# Shaping a minibinder against an ATP-dependent zinc protease

Our target is a gammaproteobacterial protein annotated as an ATP-dependent zinc protease. The site we are looking at is a patch of strands and loops beside a helical turn.

The target sequence: MTDNKEKNVVGWREWLTLPSLGIDAIKAKIDTGARSSAIHAYSIETELIEGQEFAIFQVHPMQDDLSNSITCRAPIVDRRIVRDSGGHEEERLFISTTVEFMGKHWEAEFSLTNRENMAFRMLLGRTSLVGGGLIVDPARSFTQGEELAAKKPTASKESQL

Our starting binder, 63 residues long: QLSFRELAREFMEALRKGDSDEVFELFRELFRRYRRSNSSTDAKLFEIVQTAFQRFTLKAALQ

Predicted structure:
Amino acid sequence: MTDNKEKNVVGWREWLTLPSLGIDAIKAKIDTGARSSAIHAYSIETELIEGQEFAIFQVHPMQDDLSNSITCRAPIVDRRIVRDSGGHEEERLFISTTVEFMGKHWEAEFSLTNRENMAFRMLLGRTSLVGGGLIVDPARSFTQGEELAAKKPTASKESQL
Amino acid sequence: QLSFRELAREFMEALRKGDSDEVFELFRELFRRYRRSNSSTDAKLFEIVQTAFQRFTLKAALQ
């Protein structure tokens, strides 16, 4: 067995890094049943910067620490109608951002959703898995996990006096 | 050790060279410093850096 095959195998849930958003660790469900990826975001605003539309939004990467939010900015690449689990349709913004896992970096698209009942702040769907060349082993979890569990997000600017 | 402005200058040079590994490394360091900085000058410069980085990664994805 070569290390290259293990470098592209992920569990059904992982801690990932989103470097362009400044998120060192976010817990993601790896979901081959979903075409698109999603991030739980709130306070979503848009701005136009030099001809490119950007979304500005807040993320709580640690679900048990609501006092720690990260302000994120990412280019908007699409607006699409999506159907939720209850059959309701809504228009969602899709951003592009860099995903980092096991030393790999690739661009992936994420819808921004503000629904609060997700067990995960992030869902990684098929287009992102294909983009990263990833294969899912449903028997694994947090394959990089011990190091990521020790690296909680540092204090935000708001907590520094 | 380089100042925030000097790191930002190196970042822009890495972008011009297309050195993706250096671009990512410098951006991560600039973001770490930005999160801890109270300087309005650093914040304005970081907005430029972040916009340039995001355009770099978006352009690569659209090819």

Nobody has measured binding here; every structure and outcome you meet is a computer prediction. Each mutant is built on the best design so far, the incumbent, and compared with it.

## Along the second and third helices

We begin with arginine 55 to glutamate, in the binder's third helix. The starting design has no reliable pose, so we cannot say what the arginine touches. Predicted affinity falls. The mutant cannot be placed with confidence either, leaving the loss unexplained.

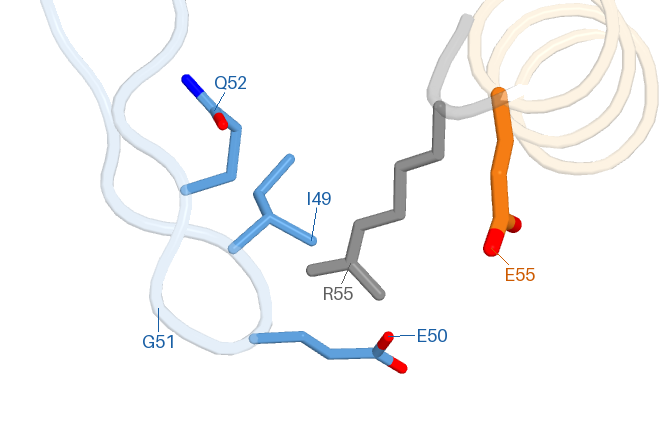
Arginine 55 (gray) to glutamate (orange), with target residues Ile49, Glu50, Gly51 and Gln52 in blue. In every panel, a dashed line is a polar contact in that particular model; the description keeps to bonds found in a majority of the models.

Now we try phenylalanine 27 to leucine with tyrosine 34 to tryptophan, in the second helix, again without known contacts. Against the target, this form is predicted to perform worse than the incumbent. Its pose remains uncertain, and we cannot separate the substitutions.

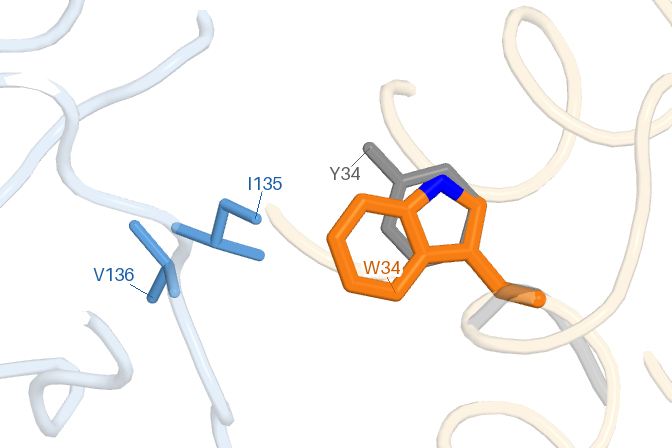
Tyrosine 34 to tryptophan near target Ile135 and Val136, with the old binder overlaid on the new pose.

Next comes arginine 36 to alanine, in the second helix, with arginine 55 to leucine. Neither arginine has an established partner. Once these are made, the binder is expected to grip far more tightly, and this becomes our incumbent. Ala36 makes no consistent contact, while Leu55 rests against the target's Glu50, Gln52 and Phe54. Plausibly that aromatic ring prefers a hydrophobic neighbor to either charge, though the alanine may also contribute.

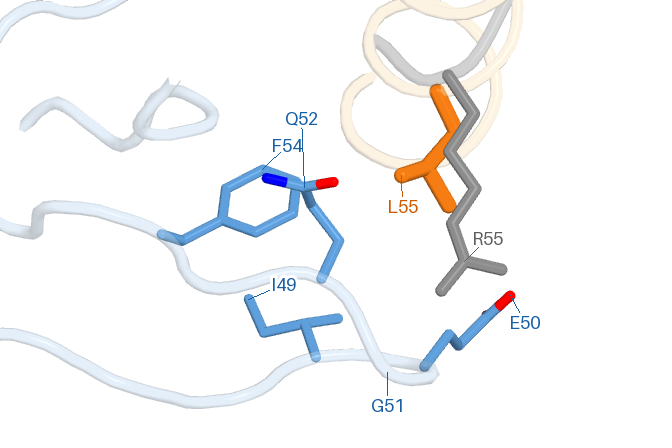
Arginine 55 to leucine, with target Ile49, Glu50, Gln52 and Phe54.

## The third helix and the target's strands

Take threonine 51 to leucine. The threonine only grazes the target's Ile49, Phe54 and Arg73. In silico, affinity declines relative to the incumbent. Leucine does pack against Ile49 and Phe54, but the binder's Leu55 loses target Glu50, and its Leu58 loses Gln52. Perhaps the extra bulk displaces those neighbors in this background.

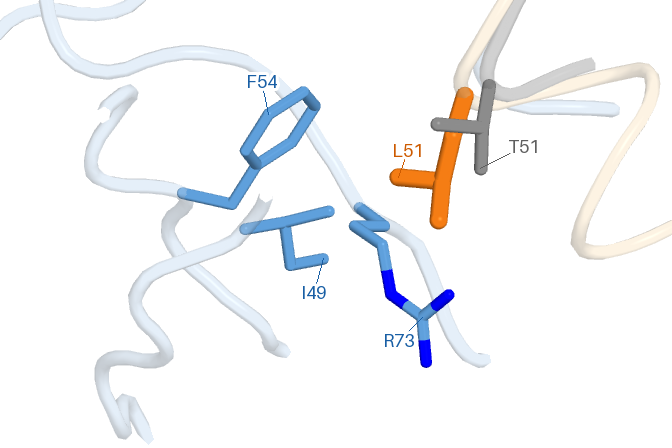
Threonine 51 to leucine, with target Ile49, Phe54 and Arg73.

Further along, we pair leucine 58 to valine with alanine 61 to leucine. Leu58 lies against target Gln52 and Pro75, and Ala61 against Glu107. The modelled hold is neither firmer nor looser, so the incumbent stays. Both replacements keep the same partners, suggesting some latitude in size.

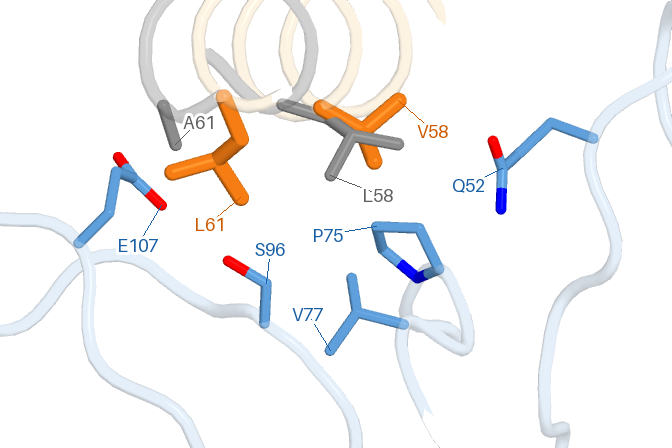
Leucine 58 to valine and alanine 61 to leucine, with target Gln52, Pro75 and Glu107.

Now consider glutamine 50 to histidine with leucine 62 to arginine. Gln50 packs against target Ser20 and hydrogen-bonds to its backbone; Leu62 has no regular partner. Following these substitutions, the binder is predicted to bind far more tightly, and we carry both forward. His50 keeps the backbone bond, and Arg62 just brushes target Gln52. Meanwhile, the binder's Thr51 gains a hydrogen bond to target Arg73, and its Gln54 bonds to Ser20 and Arg73. That polar network may explain the gain, but neither substitution can claim it alone.

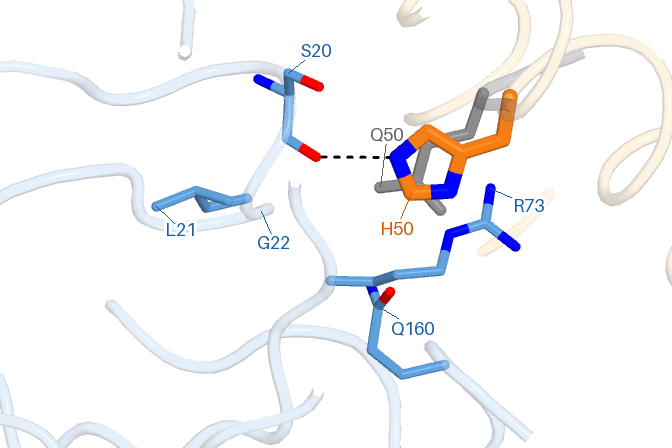
Glutamine 50 to histidine, with target Ser20, Leu21, Gly22 and Arg73.

## Around the target's Pro19

Here we combine phenylalanine 24 to histidine with threonine 57 to arginine. Phe24, in the second helix, nestles among target Pro19, Thr98, Glu100 and His105, while Thr57 leans on Glu107. We see a large loss of predicted affinity. The model can no longer place the binder confidently. A more polar ring may fill that hollow poorly, or the long arginine may crowd the interface.

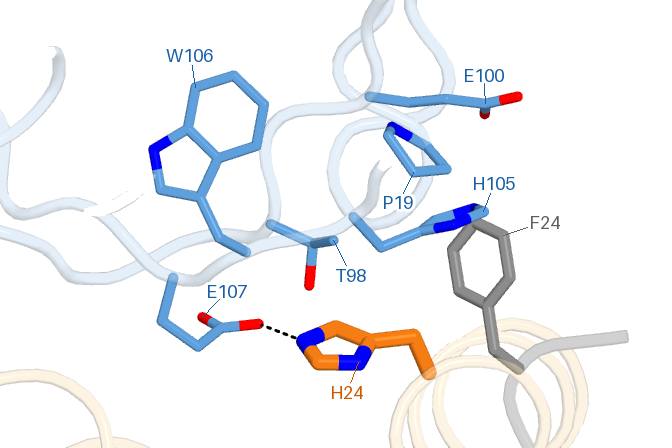
Phenylalanine 24 to histidine, with target Pro19, Thr98, Glu100 and His105.

Then we have phenylalanine 31 to glutamine, where the old ring lies against target Gly22. This form is computed to perform better, and it takes over as incumbent. Gln31 hydrogen-bonds to the backbone of target Pro19, and the binder's Phe27 and Arg28 now pack against that proline. An amide can satisfy exposed backbone as a phenyl ring cannot, which probably helps seat the helix.

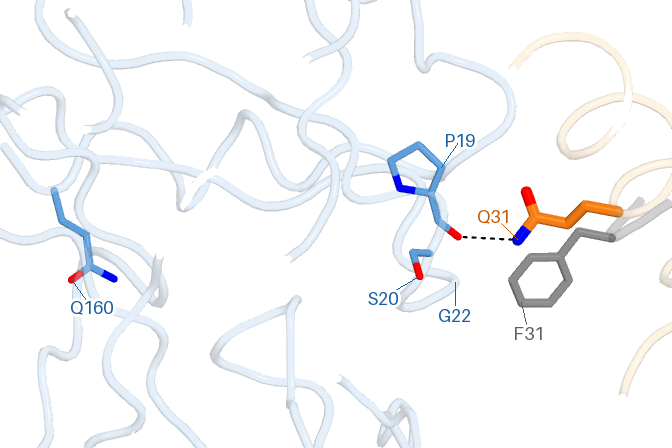
Phenylalanine 31 to glutamine, with target Pro19, Ser20 and Gly22.

## The Arg73 side and the periphery

We return to threonine 51 to leucine, adding threonine 57 to alanine. Thr51 now hydrogen-bonds to target Arg73, and Thr57 still touches Glu107. With these made, the expected grip is about as tight as the incumbent's, so we keep neither. Ala57 still reaches Glu107. Leu51 packs against target Ile49 and Phe54, but the hydrogen bond disappears, along with the salt bridge from the binder's Glu47 to Arg73. Packing seems to offset the polar losses.

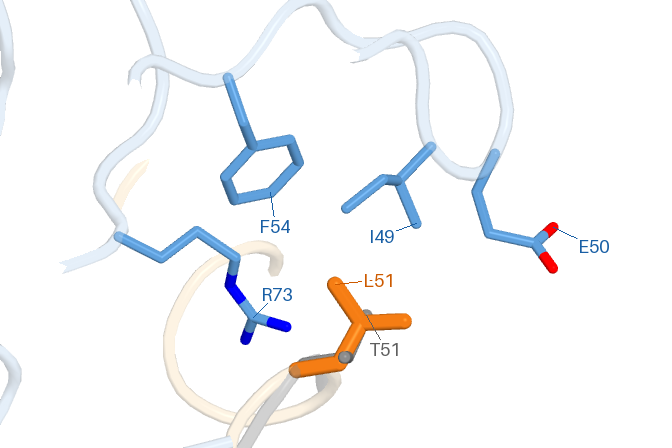
Threonine 51 to leucine, with target Ile49, Glu50, Phe54 and Arg73.

Asparagine 38 to serine changes a binder loop residue with no lasting target contact. In silico, affinity is on par with the incumbent. Serine finds no partner either. The binder's Tyr34 picks up target Lys157, and its Phe53 picks up Thr98, without evident benefit.

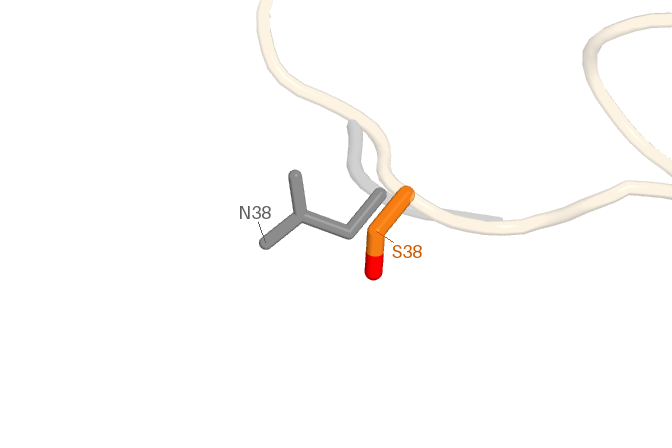
Asparagine 38 to serine, with no target residue near enough to draw.

What about threonine 51 to leucine by itself, replacing the side chain bonded to target Arg73? Judged against the incumbent, the predicted hold is about the same. Leucine again meets target Ile49 and Phe54, while the binder loses Glu47's salt bridge and Leu55's contact with target Glu50. A substitution that hurt earlier is now neutral, so its effect apparently depends on its surroundings.

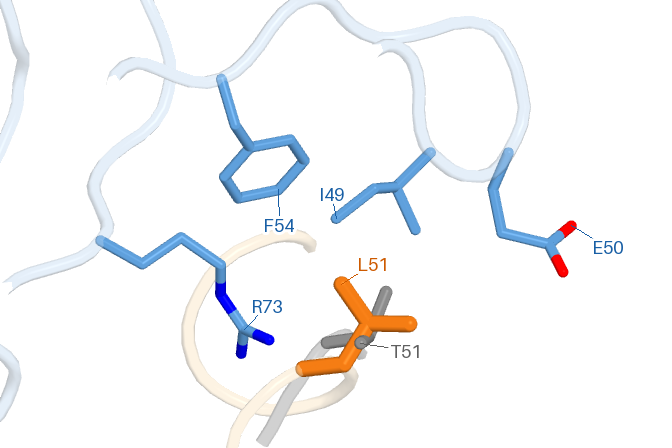
Threonine 51 to leucine alone, with target Ile49, Glu50, Phe54 and Arg73.

We now join glutamate 22 to arginine, at a second-helix position without a stable contact, to threonine 51 to leucine, at Arg73's bonding partner. The binder should, by prediction, bind about as tightly as the incumbent. Arg22 stays unengaged, which is probably why reversing the charge matters little. Leu51 repeats its trade, and a new hydrogen bond from the binder's Arg62 to target Gln52 brings no net gain.

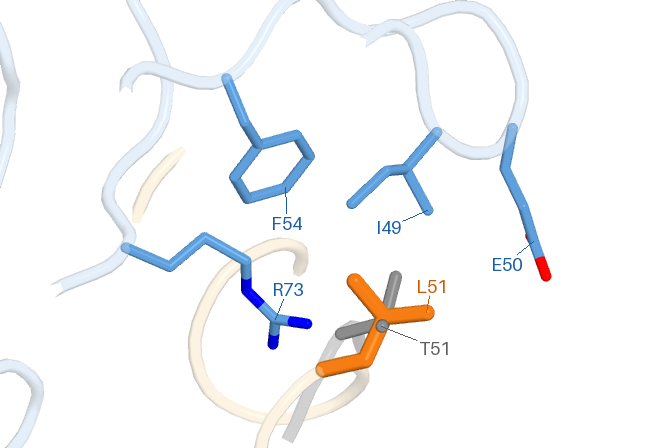
Threonine 51 to leucine in this pairing, with target Ile49, Phe54 and Arg73.

## From the Gly22 loop across to Glu107

Consider glutamine 31 to isoleucine with arginine 35 to histidine. Gln31 bonds to the backbone of target Pro19; Arg35 bonds to that of Gly22 and forms a salt bridge with Asp24. Predicted affinity drops steeply. Both replacements merely skim the target, while the binder's Asp21 loses its bond to His105 and its Phe27 leaves Pro19. Isoleucine's side chain cannot hydrogen-bond, and histidine is shorter than arginine and mostly uncharged, so either could be responsible.

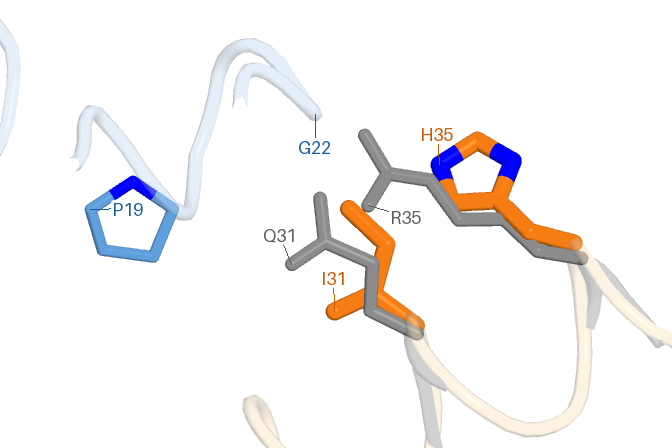
Arginine 35 to histidine and glutamine 31 to isoleucine near target Pro19 and Gly22, with the old binder overlaid on the new pose.

Next is threonine 57 to alanine alone, where the threonine sits against target Glu107. In the model, this form performs on a par with the incumbent. Alanine preserves the contact, so the hydroxyl appears dispensable.

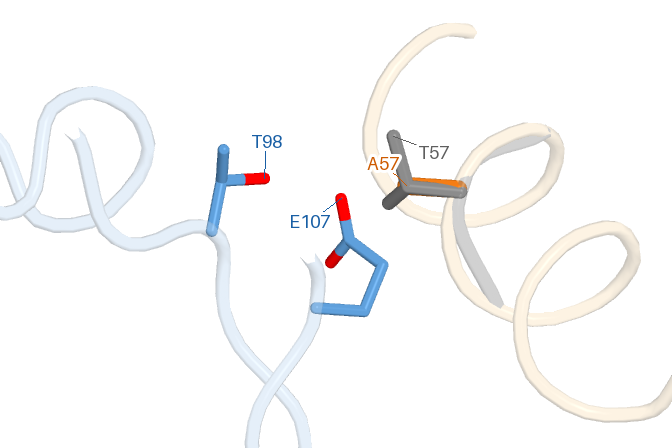
Threonine 57 to alanine, with target Thr98 and Glu107.

Now we take aspartate 21 to leucine with glutamine 31 to leucine. The old residues hydrogen-bond to target His105 and the Pro19 backbone, respectively. Once both are changed, the expected grip loosens, and the incumbent stands. Each leucine only grazes the former partner, and the binder's Phe27 again leaves Pro19. This fits a preference for polar side chains, although we cannot divide the blame.

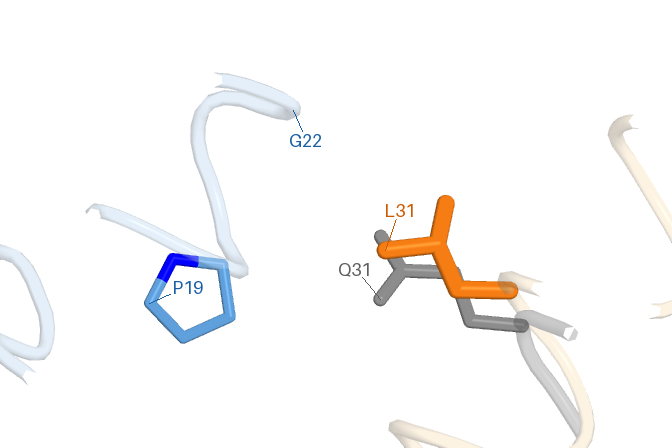
Glutamine 31 to leucine, with target Pro19 and Gly22.

Valine 23 to alanine comes with threonine 57 to alanine. Val23 has no persistent target contact, and Thr57 touches Glu107. Computed affinity roughly matches the incumbent's. Ala23 stays uninvolved, Ala57 keeps its contact, and the binder's Gln54 shifts its bond from target Ser20's side chain to its backbone. Neither trimmed side chain seems essential.

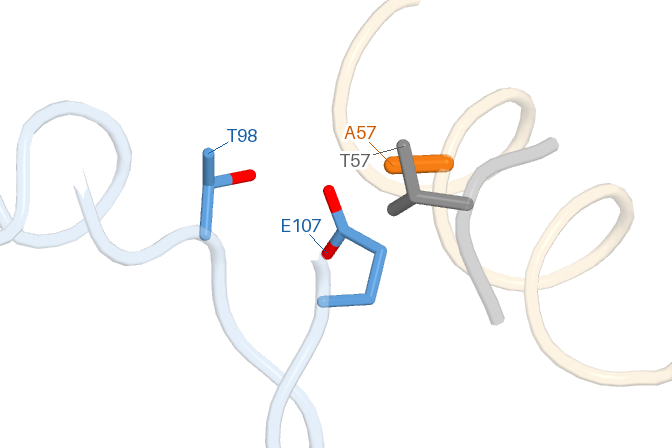
Threonine 57 to alanine in this pairing, with target Thr98 and Glu107.

We turn to phenylalanine 27 to arginine, where the ring covers target Pro19 and Ser20. Judged against the incumbent, the predicted hold is far looser. No trustworthy pose survives. A flexible, charged chain is probably a poor substitute for a flat, nonpolar face against proline.

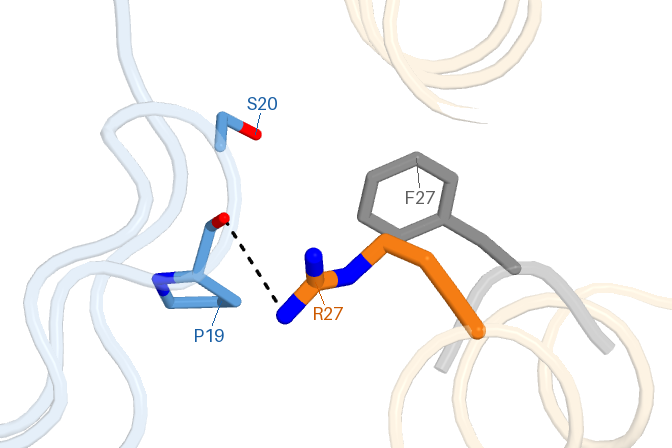
Phenylalanine 27 to arginine, with target Pro19 and Ser20.

## The whole interface

Our best design carries phenylalanine 31 to glutamine, arginine 36 to alanine, glutamine 50 to histidine, arginine 55 to leucine and leucine 62 to arginine. It has a confident pose and is predicted to bind far better than the start.

Its sequence: QLSFRELAREFMEALRKGDSDEVFELFRELQRRYRASNSSTDAKLFEIVHTAFQLFTLKAARQ

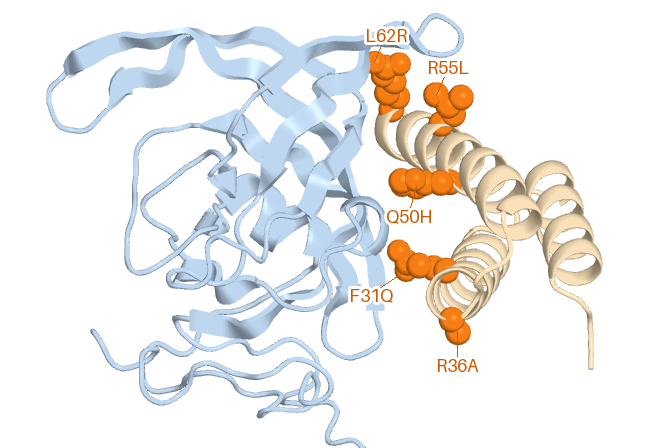
The final complex, with the target pale blue, the binder pale orange and side chains that differ from the start as orange spheres.

So what does this target want? On the binder's second helix, the predictions favor phenylalanines at 24 and 27 around target Pro19, and glutamine at 31 to bond with its backbone. Around them, Asp21 pairs with target His105, Arg28 with Glu100, and Arg35 with Gly22 and Asp24.

On the third helix, they favor leucine at 55 against target Phe54, a nonpolar residue at 58 against Pro75, and a polar set, Glu47, His50, Thr51 and Gln54, addressing target Ser20 and Arg73. Alanine suffices at 57, leucine gains nothing at 51, and positions 22, 23 and 38 tolerate the changes tried.

The predictions argue against a charge at binder position 27 or 55. With less certainty, since those substitutions came in pairs, they also discourage histidine at 24, arginine at 57, and giving up the hydrogen-bonding side chains at 21, 31 and 35.